# Side-chain swaps in a minibinder against a Sphingomonas PilZ domain protein

A methionine at the start of a helix marked the binding site on the target, a PilZ domain-containing protein from an unclassified Sphingomonas. The second and third helices of a 77-residue minibinder met around it. All structures and binding outcomes described here were computed, not measured.

Target sequence: MNTAGLRTSIDDRSEPRIDVIHRTRLTGADGVDRLVTVVNVSARGLMVRVEGDHAEGDCVQIILPRVGKVAAQVRWSLGGRIGCRLDRMIGMSDYHAILQAMRRA

Starting binder: QEEKLLKKLLKFLSKNTDFIKFLEKKKKSNSPISPETEEIIIHYVMPVFEEHTGSKLSKKTIKMIRKIVKKMLKKIQ

The two are predicted to dock like this:
């Protein structure tokens, strides 16, 4: 993903998400912080590239711009990526600010 | 059935303080809403639909949501 600006992913069964490339830290269920890349963002979910094993149901914390550390649950893991559902939906203002910050990075 | 769910979505959005304040702030700025910001708003409303209706998005519903958001944004310009 090397396109400037925002991209959308098409997914027939799940909520649409906006593609990004944002490096940040994730605290895994093991309590270990890892440098990760957020590659897709919605108001209720993230797709993250991360090393290590993360199982469906694992609780993780991810640092996002503007809102800081957010809690999420791993919903799937495949090919070095995890899909996470945020514990709380991001509000409209925060979602817009997060994506604007990620674009500038 | 989709019409009823979209009515429920609109009712929720009209009472969602954060969403309304965001739109009011954009209106006050007197700047045109960028296509990028429009897409962000559409992609916010889609999971709100799923969260508040309990239903998965269909291609029809996504198209209707896009149309509704575009109409809302035209009104605040």
């Amino acid at each position: 993903m090397n396109t400037a600006g925002l991209r959308t992913s098409i997914d027939d069964r799940s909520e649409p998400r906006i593609d990004v490339i944002h490096r940040t830290r994730l605290t895994g269920a093991d309590g270990v912080d890892r440098l990760v890349t957020v590659v897709n963002v919605s108001a209720r979910g993230l797709m993250v590239r991360v090393e290590g094993d993360h199982a469906e149901g694992d609780c993780v914390q991810i640092i996002l711009p503007r809102v800081g550390k957010v809690a999420a649950q791993v919903r799937w893991s495949l090919g070095g990526r995890i899909g996470c559902r945020l514990d709380r939906m991001i509000g409209m203002s925060d979602y817009h600010a997060i994506l604007q910050a990620m674009r500038r990075a | 059935q989709e019409e009823k769910l979209l009515k429920k979505l609109l009712k929720f959005l009209s009472k969602n303080t954060d969403f309304i304040k965001f739109l009011e702030k954009k209106k006050k700025s007197n700047s045109p809403i960028s296509p990028e910001t429009e897409e962000i708003i559409i992609h916010y409303v889609m999971p709100v639909f799923e969260e508040h209706t309990g239903s998965k998005l269909s291609k029809k519903t996504i198209k209707m949501i896009r149309k509704i958001v575009k109409k809302m944004l035209k009104k605040i310009q």

Each variant carried two swaps in the binder and was compared with the running best, initially the starting design. Swaps were carried forward only where stated.

## The Met92 helix and neighboring arginines

The first variant changed Phe22 to Leu and Tyr44 to Ala. Phe22 had rested on target Met92, Ser93 and His96, and Tyr44 on Ala43, Gly91, Met92 and Tyr95. It was predicted to be a far weaker hit, and no reliable pose emerged. Removing two rings probably left target Met92 poorly covered.

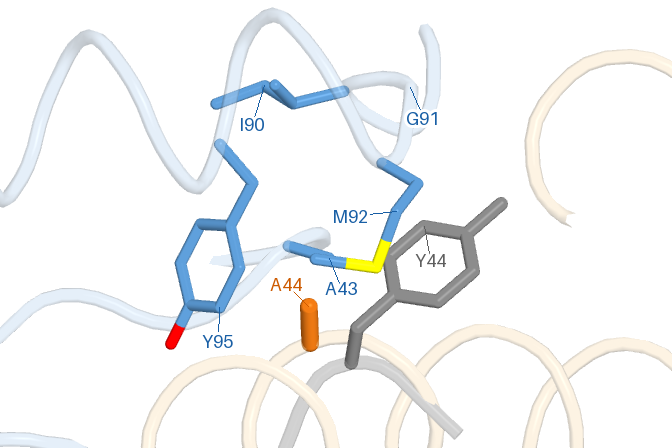
Tyr44 to Ala, laid onto the earlier pose near target Ala43, Met92 and Tyr95, with the old side chain gray, the new one orange and target residues blue. These views use one predicted model apiece and draw its polar contacts as dashes; the text counts only contacts that most of the models share.

Ile40 to Val was paired with Glu51 to Trp. Ile40 had contacted target Leu6, Tyr95, His96 and Leu99, while Glu51 had touched Met89 and formed salt bridges with Arg44 and Arg85. The modelled binder became less sticky. Val40 lost Leu6, and Trp51 kept only Met89, so forfeiting the charge pairs was a plausible cause.

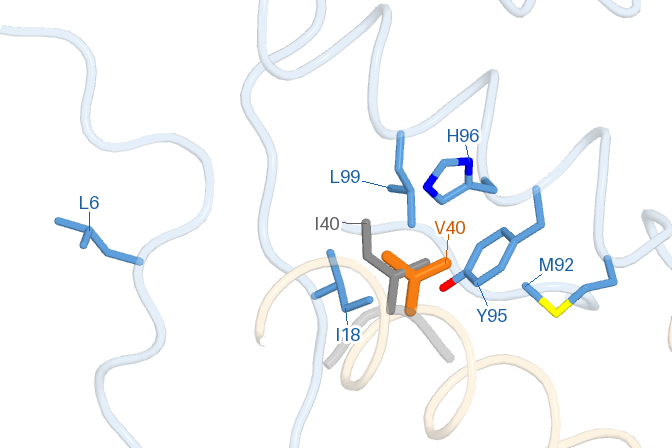
Ile40 to Val near target Leu6, Tyr95, His96 and Leu99.

Phe22 to Leu recurred with Thr37 to Asn, at two positions that had touched target His96, Thr37 through a hydrogen bond. The pair strongly disfavored predicted binding and gave no dependable pose. Either swap might have disturbed the fit around the histidine.

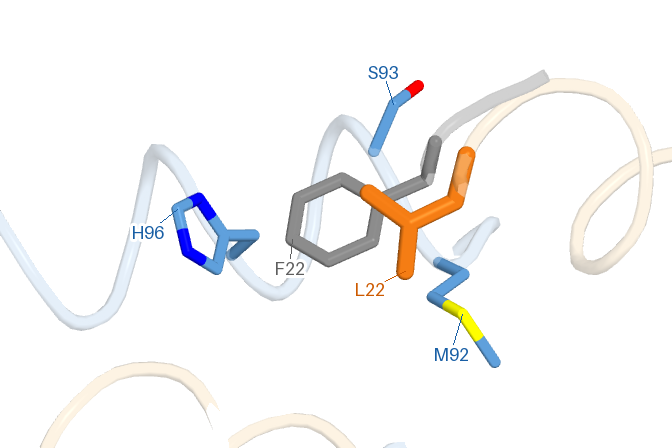
Phe22 to Leu near target Met92, Ser93 and His96.

Phe19 to Pro accompanied Leu57 to Ile. Phe19 had lain against target Met92, and Leu57, in a loop, had grazed Pro16. Following these swaps, predicted binding was greatly reduced, and the binder could not be placed with confidence. Proline lacks a backbone hydrogen-bond donor and may have distorted the second helix.

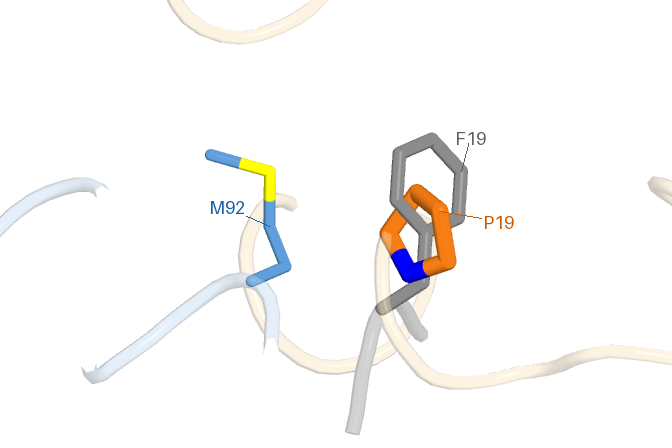
Phe19 to Pro beside target Met92.

Glu50 to Asp and Glu51 to Pro altered neighbors in the third helix. Glu50 had sat near the like-charged target Glu15, and Glu51 had paired with Arg44 and Arg85. The swaps were predicted to weaken binding sharply. Asp50 only brushed Ser14 and Pro51 held no lasting contact, suggesting a cost from lost salt bridges or a strained helix.

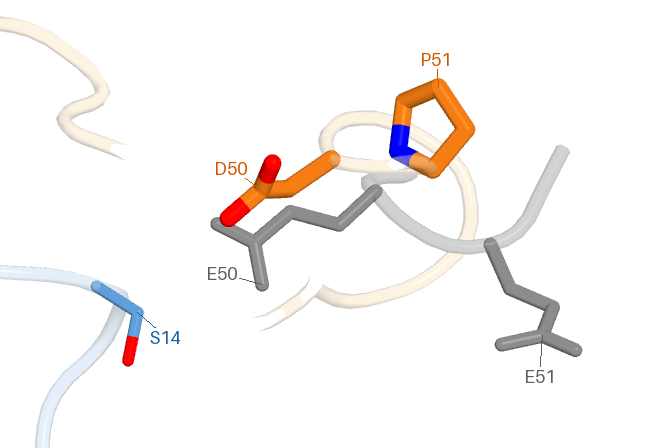
Glu51 to Pro and Glu50 to Asp near target Ser14, with the old binder laid onto the new pose.

Asp18 to Gln came with Leu57 to Ala. Asp18 had touched target Gly91 and hydrogen-bonded to Ser93 and the backbone of Met92 and Ser93; Leu57 had skimmed Pro16. This variant was a much weaker predicted hit. Gln18 only grazed Gly91 and Met92, and Ala57 lost contact, but the two effects could not be separated.

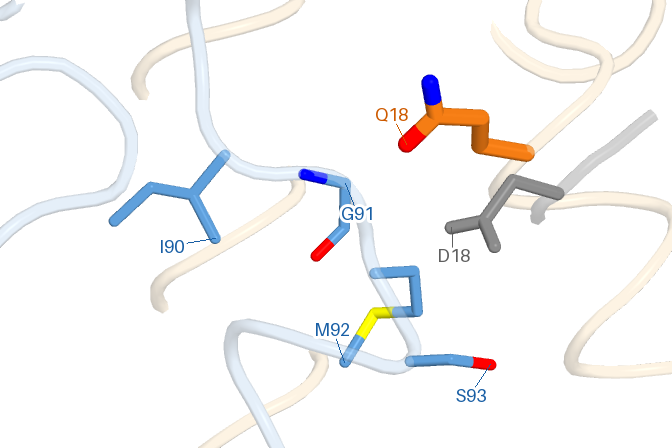
Asp18 to Gln near target Gly91, Met92 and Ser93.

## The third helix and its surroundings

Ile41 to Trp and Glu50 to Arg replaced a contact with target Met92 and a negative charge near Glu15. They rendered the modelled binder far less sticky, with no trustworthy pose. Arginine should have suited a nearby glutamate, so crowding by the tryptophan was one possible explanation.

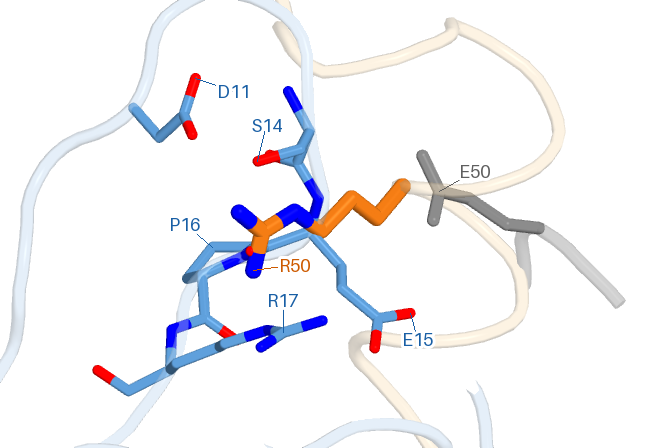
Glu50 to Arg, laid onto the earlier pose near target Ser14, Glu15 and Pro16.

Glu36 to Phe was combined with Pro47 to Ile. Glu36 had touched target Leu6 and formed a salt bridge with Arg103, while Pro47 had barely reached Glu15, Ala43, Arg44 and Met89. The pair favored predicted binding, and the variant became the running best. Phe36 lay against Leu99, Gln100 and Arg103, and Ile47 against Pro16, Ser42, Ala43 and Met89. Added nonpolar contact and a more regular helix may both have helped.

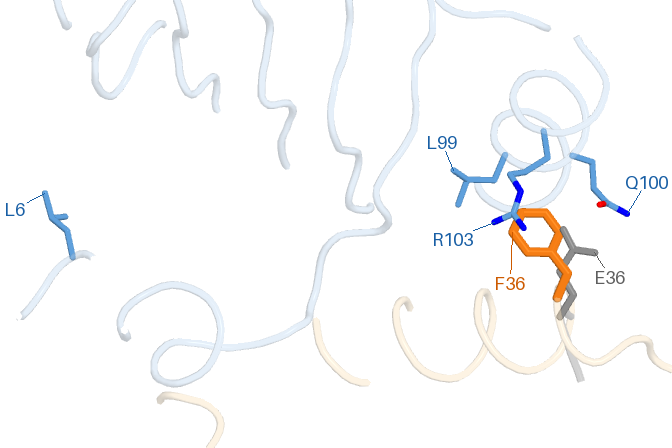
Glu36 to Phe near target Leu6, Leu99, Gln100 and Arg103.

Tyr44 to Phe and Ile47 to Lys followed. Tyr44 had covered target Ala43, Met89, Gly91, Met92 and Tyr95, and Ile47 the patch around Ser42. Predicted binding was essentially unaltered. Phe44 kept the same partners, suggesting that the hydroxyl was dispensable, and Lys47 traded Pro16 for Arg44.

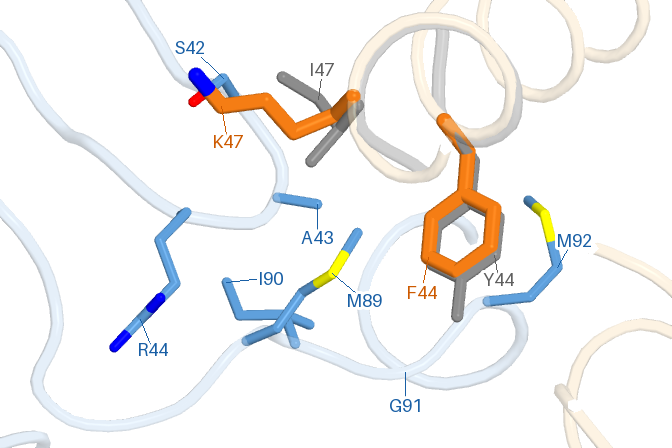
Tyr44 to Phe and Ile47 to Lys near target Ala43, Arg44, Met89 and Met92.

Thr37 to Ser was tested with Ile47 to Pro. Thr37 had bonded to target His96, and Ile47 had contacted Pro16, Ser42, Ala43 and Met89. The swaps were predicted to weaken binding greatly, and the pose became uncertain. Because the starting design had docked with Pro47, losing the threonine methyl group may have contributed.

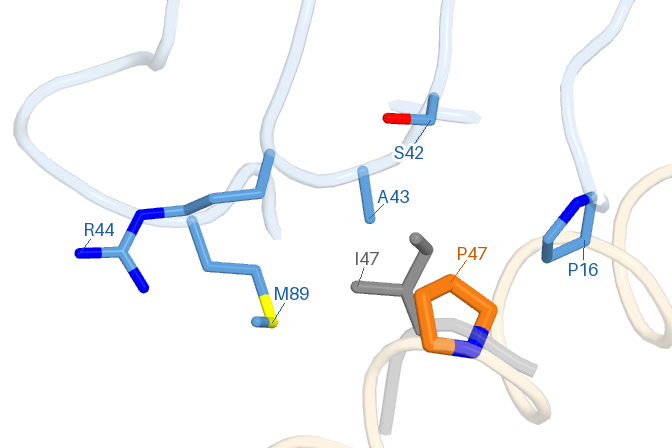
Ile47 to Pro near target Pro16, Ser42, Ala43 and Met89.

Phe22 to His and Glu51 to Asp changed the ring beside target Met92, Ser93 and His96 and the acid facing Arg44 and Arg85. The result was a far weaker predicted hit. Asp51 retained both salt bridges, and His22 still touched Met92 and hydrogen-bonded to His96. These contacts did not explain the drop, although a polar ring may have suited the methionine poorly.

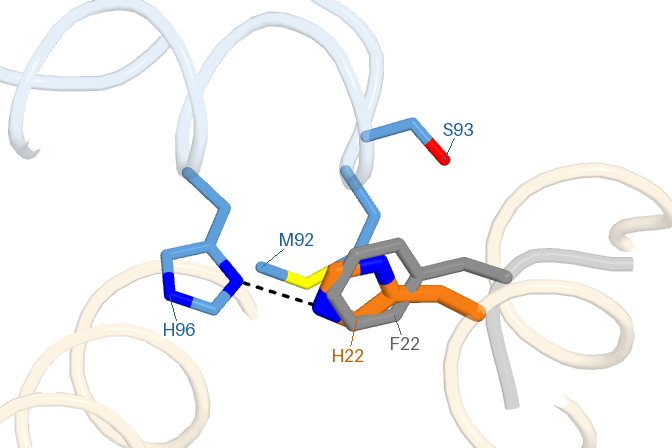
Phe22 to His near target Met92, Ser93 and His96.

## The Pro16 loop and the sides of the site

Glu39 to Arg was joined by His43 to Ser. Glu39 had grazed target Ile18, while His43 had lain along Pro16, Arg17 and Ile18, bonding to the Arg17 backbone. The modelled binder became stickier, and both swaps entered the running best. Arg39 touched Ile18 and hydrogen-bonded to the backbone of Glu15 and Arg17. Ser43 contacted Ile18 and bonded to Tyr95 and the Pro16 backbone. A long donor beside a small one apparently fitted this loop well.

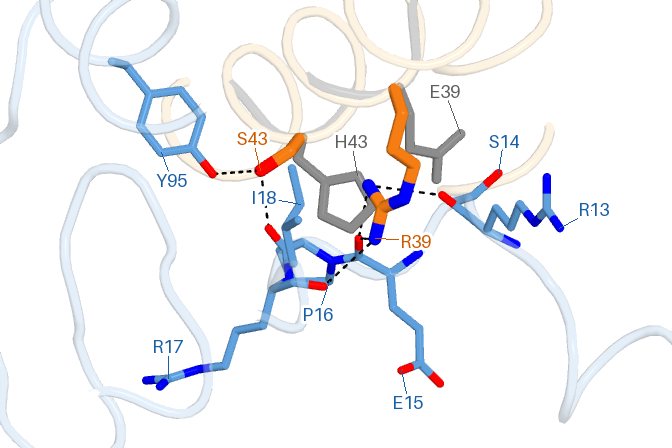
His43 to Ser and Glu39 to Arg near target Glu15, Pro16, Arg17, Ile18 and Tyr95, with the old binder laid onto the new pose.

Lys4 to Glu, at a first-helix position without steady target contact, was paired with Asp18 to Gln, where the aspartate had bonded to target Met92 and Ser93. Their influence on predicted binding was about neutral. Glu4 stayed clear, and Gln18 again only grazed Gly91 and Met92. The hydrogen bonds thus seemed dispensable here, so the earlier loss may have reflected Leu57 to Ala or the weaker parent design.

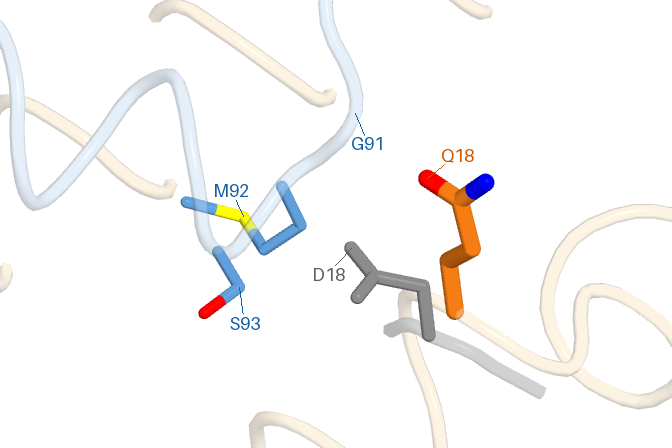
Asp18 to Gln near target Gly91, Met92 and Ser93.

Phe22 to Arg and Ile41 to Leu replaced two contacts with target Met92; Phe22 had also touched His96. Predicted binding was much reduced. Leu41 still reached Met92, but Arg22 only hydrogen-bonded to Ser93, and binder Asp18 lost its backbone bonds. A polar contact was probably a poor substitute for the phenyl ring.

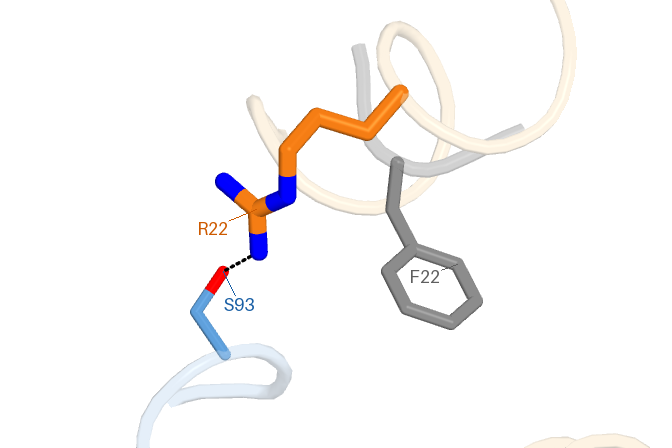
Phe22 to Arg beside target Ser93, with the old binder laid onto the new pose.

Ile40 to Ala accompanied Ile47 to Thr. Ile40 had rested on target Ile18, Tyr95, His96 and Leu99, and Ile47 on Pro16, Ser42, Ala43 and Met89. The swaps were predicted to leave binding roughly unchanged. Ala40 only skimmed its neighbors, and Thr47 kept Ala43 and Met89. Neither position seemed to need bulk here, which pointed to Trp51 rather than Val40 in the earlier pairing.

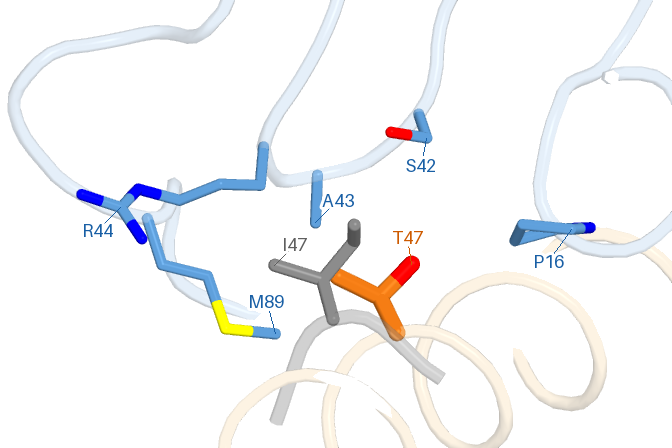
Ile47 to Thr near target Pro16, Ser42, Ala43 and Met89.

In the fourth helix, Lys59 to Asn came with Arg66 to Lys. Lys59 had made no lasting contact, and Arg66 had brushed target Asp12 and Ser14. The variant was a comparable predicted hit. Asn59 grazed Arg7, and Lys66 formed a salt bridge with Glu15, perhaps too exposed to add much.

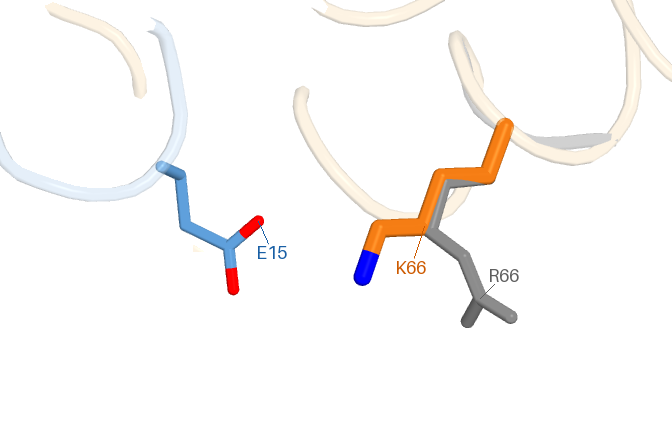
Arg66 to Lys beside target Glu15, with the old binder laid onto the new pose.

Asp18 to Glu and Lys26 to Leu altered the acid bonded to target Met92 and Ser93 and a lysine that barely reached His96. The modelled binder was neither clearly more nor less sticky. Glu18 touched Gly91 without those bonds, and Leu26 made no steady contact, again suggesting tolerance at this edge.

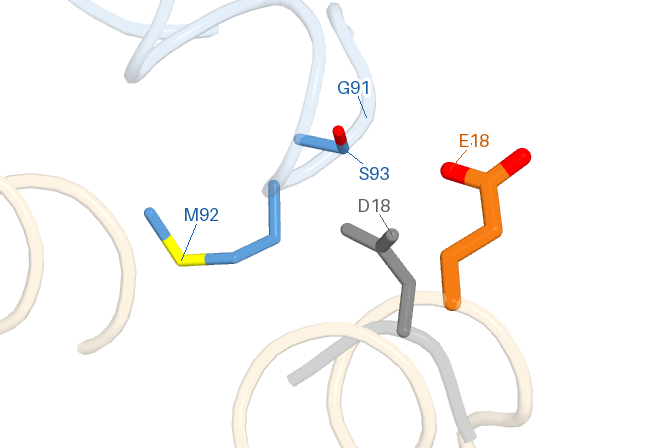
Asp18 to Glu near target Gly91, Met92 and Ser93.

Asp18 to Trp was combined with Ile42 to His. Asp18 had bonded to target Met92 and Ser93, whereas Ile42 had no steady target partner. The pair disfavored predicted binding. Trp18 touched Gly91, His42 stayed off the target, and binder Ser43 lost its packing against Pro16. Since Gln18 and Glu18 had been tolerated in this design, tryptophan's bulk or a disturbance within the binder seemed likelier causes than the missing bonds.

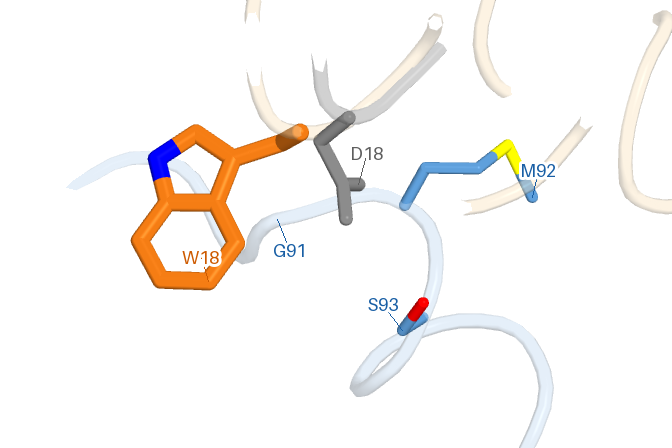
Asp18 to Trp near target Gly91, Met92 and Ser93.

## What the target favored

The best design carried Glu36 to Phe, Glu39 to Arg, His43 to Ser and Pro47 to Ile. It was predicted to bind far better than the starting design, with a confidently modelled interface.

Final binder: QEEKLLKKLLKFLSKNTDFIKFLEKKKKSNSPISPFTERIIISYVMIVFEEHTGSKLSKKTIKMIRKIVKKMLKKIQ

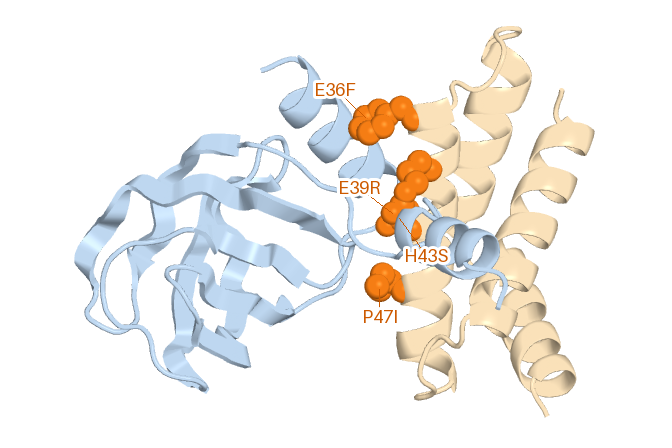
The final complex, with the target pale blue, the binder pale orange and side chains that differ from the start as orange spheres.

Because swaps came in pairs, preferences at single positions remained inferences. The predictions favored enclosing target Met92 with binder Phe19, Phe22, Ile41 and an aromatic ring at position 44, while Thr37 bonded to target His96. They also favored Arg39 with a small Ser43 along the target's Pro16 loop, Phe36 against target Leu99 and Arg103, and Glu51 facing target Arg44 and Arg85.

Binder position 47 accepted Ile, Lys or Thr, and in the improved design position 40 accepted Ala and position 18 Gln or Glu. The predictions argued against replacing Phe22, Thr37 or Glu51, introducing proline into the contact helices, or placing tryptophan at positions 18, 41 or 51.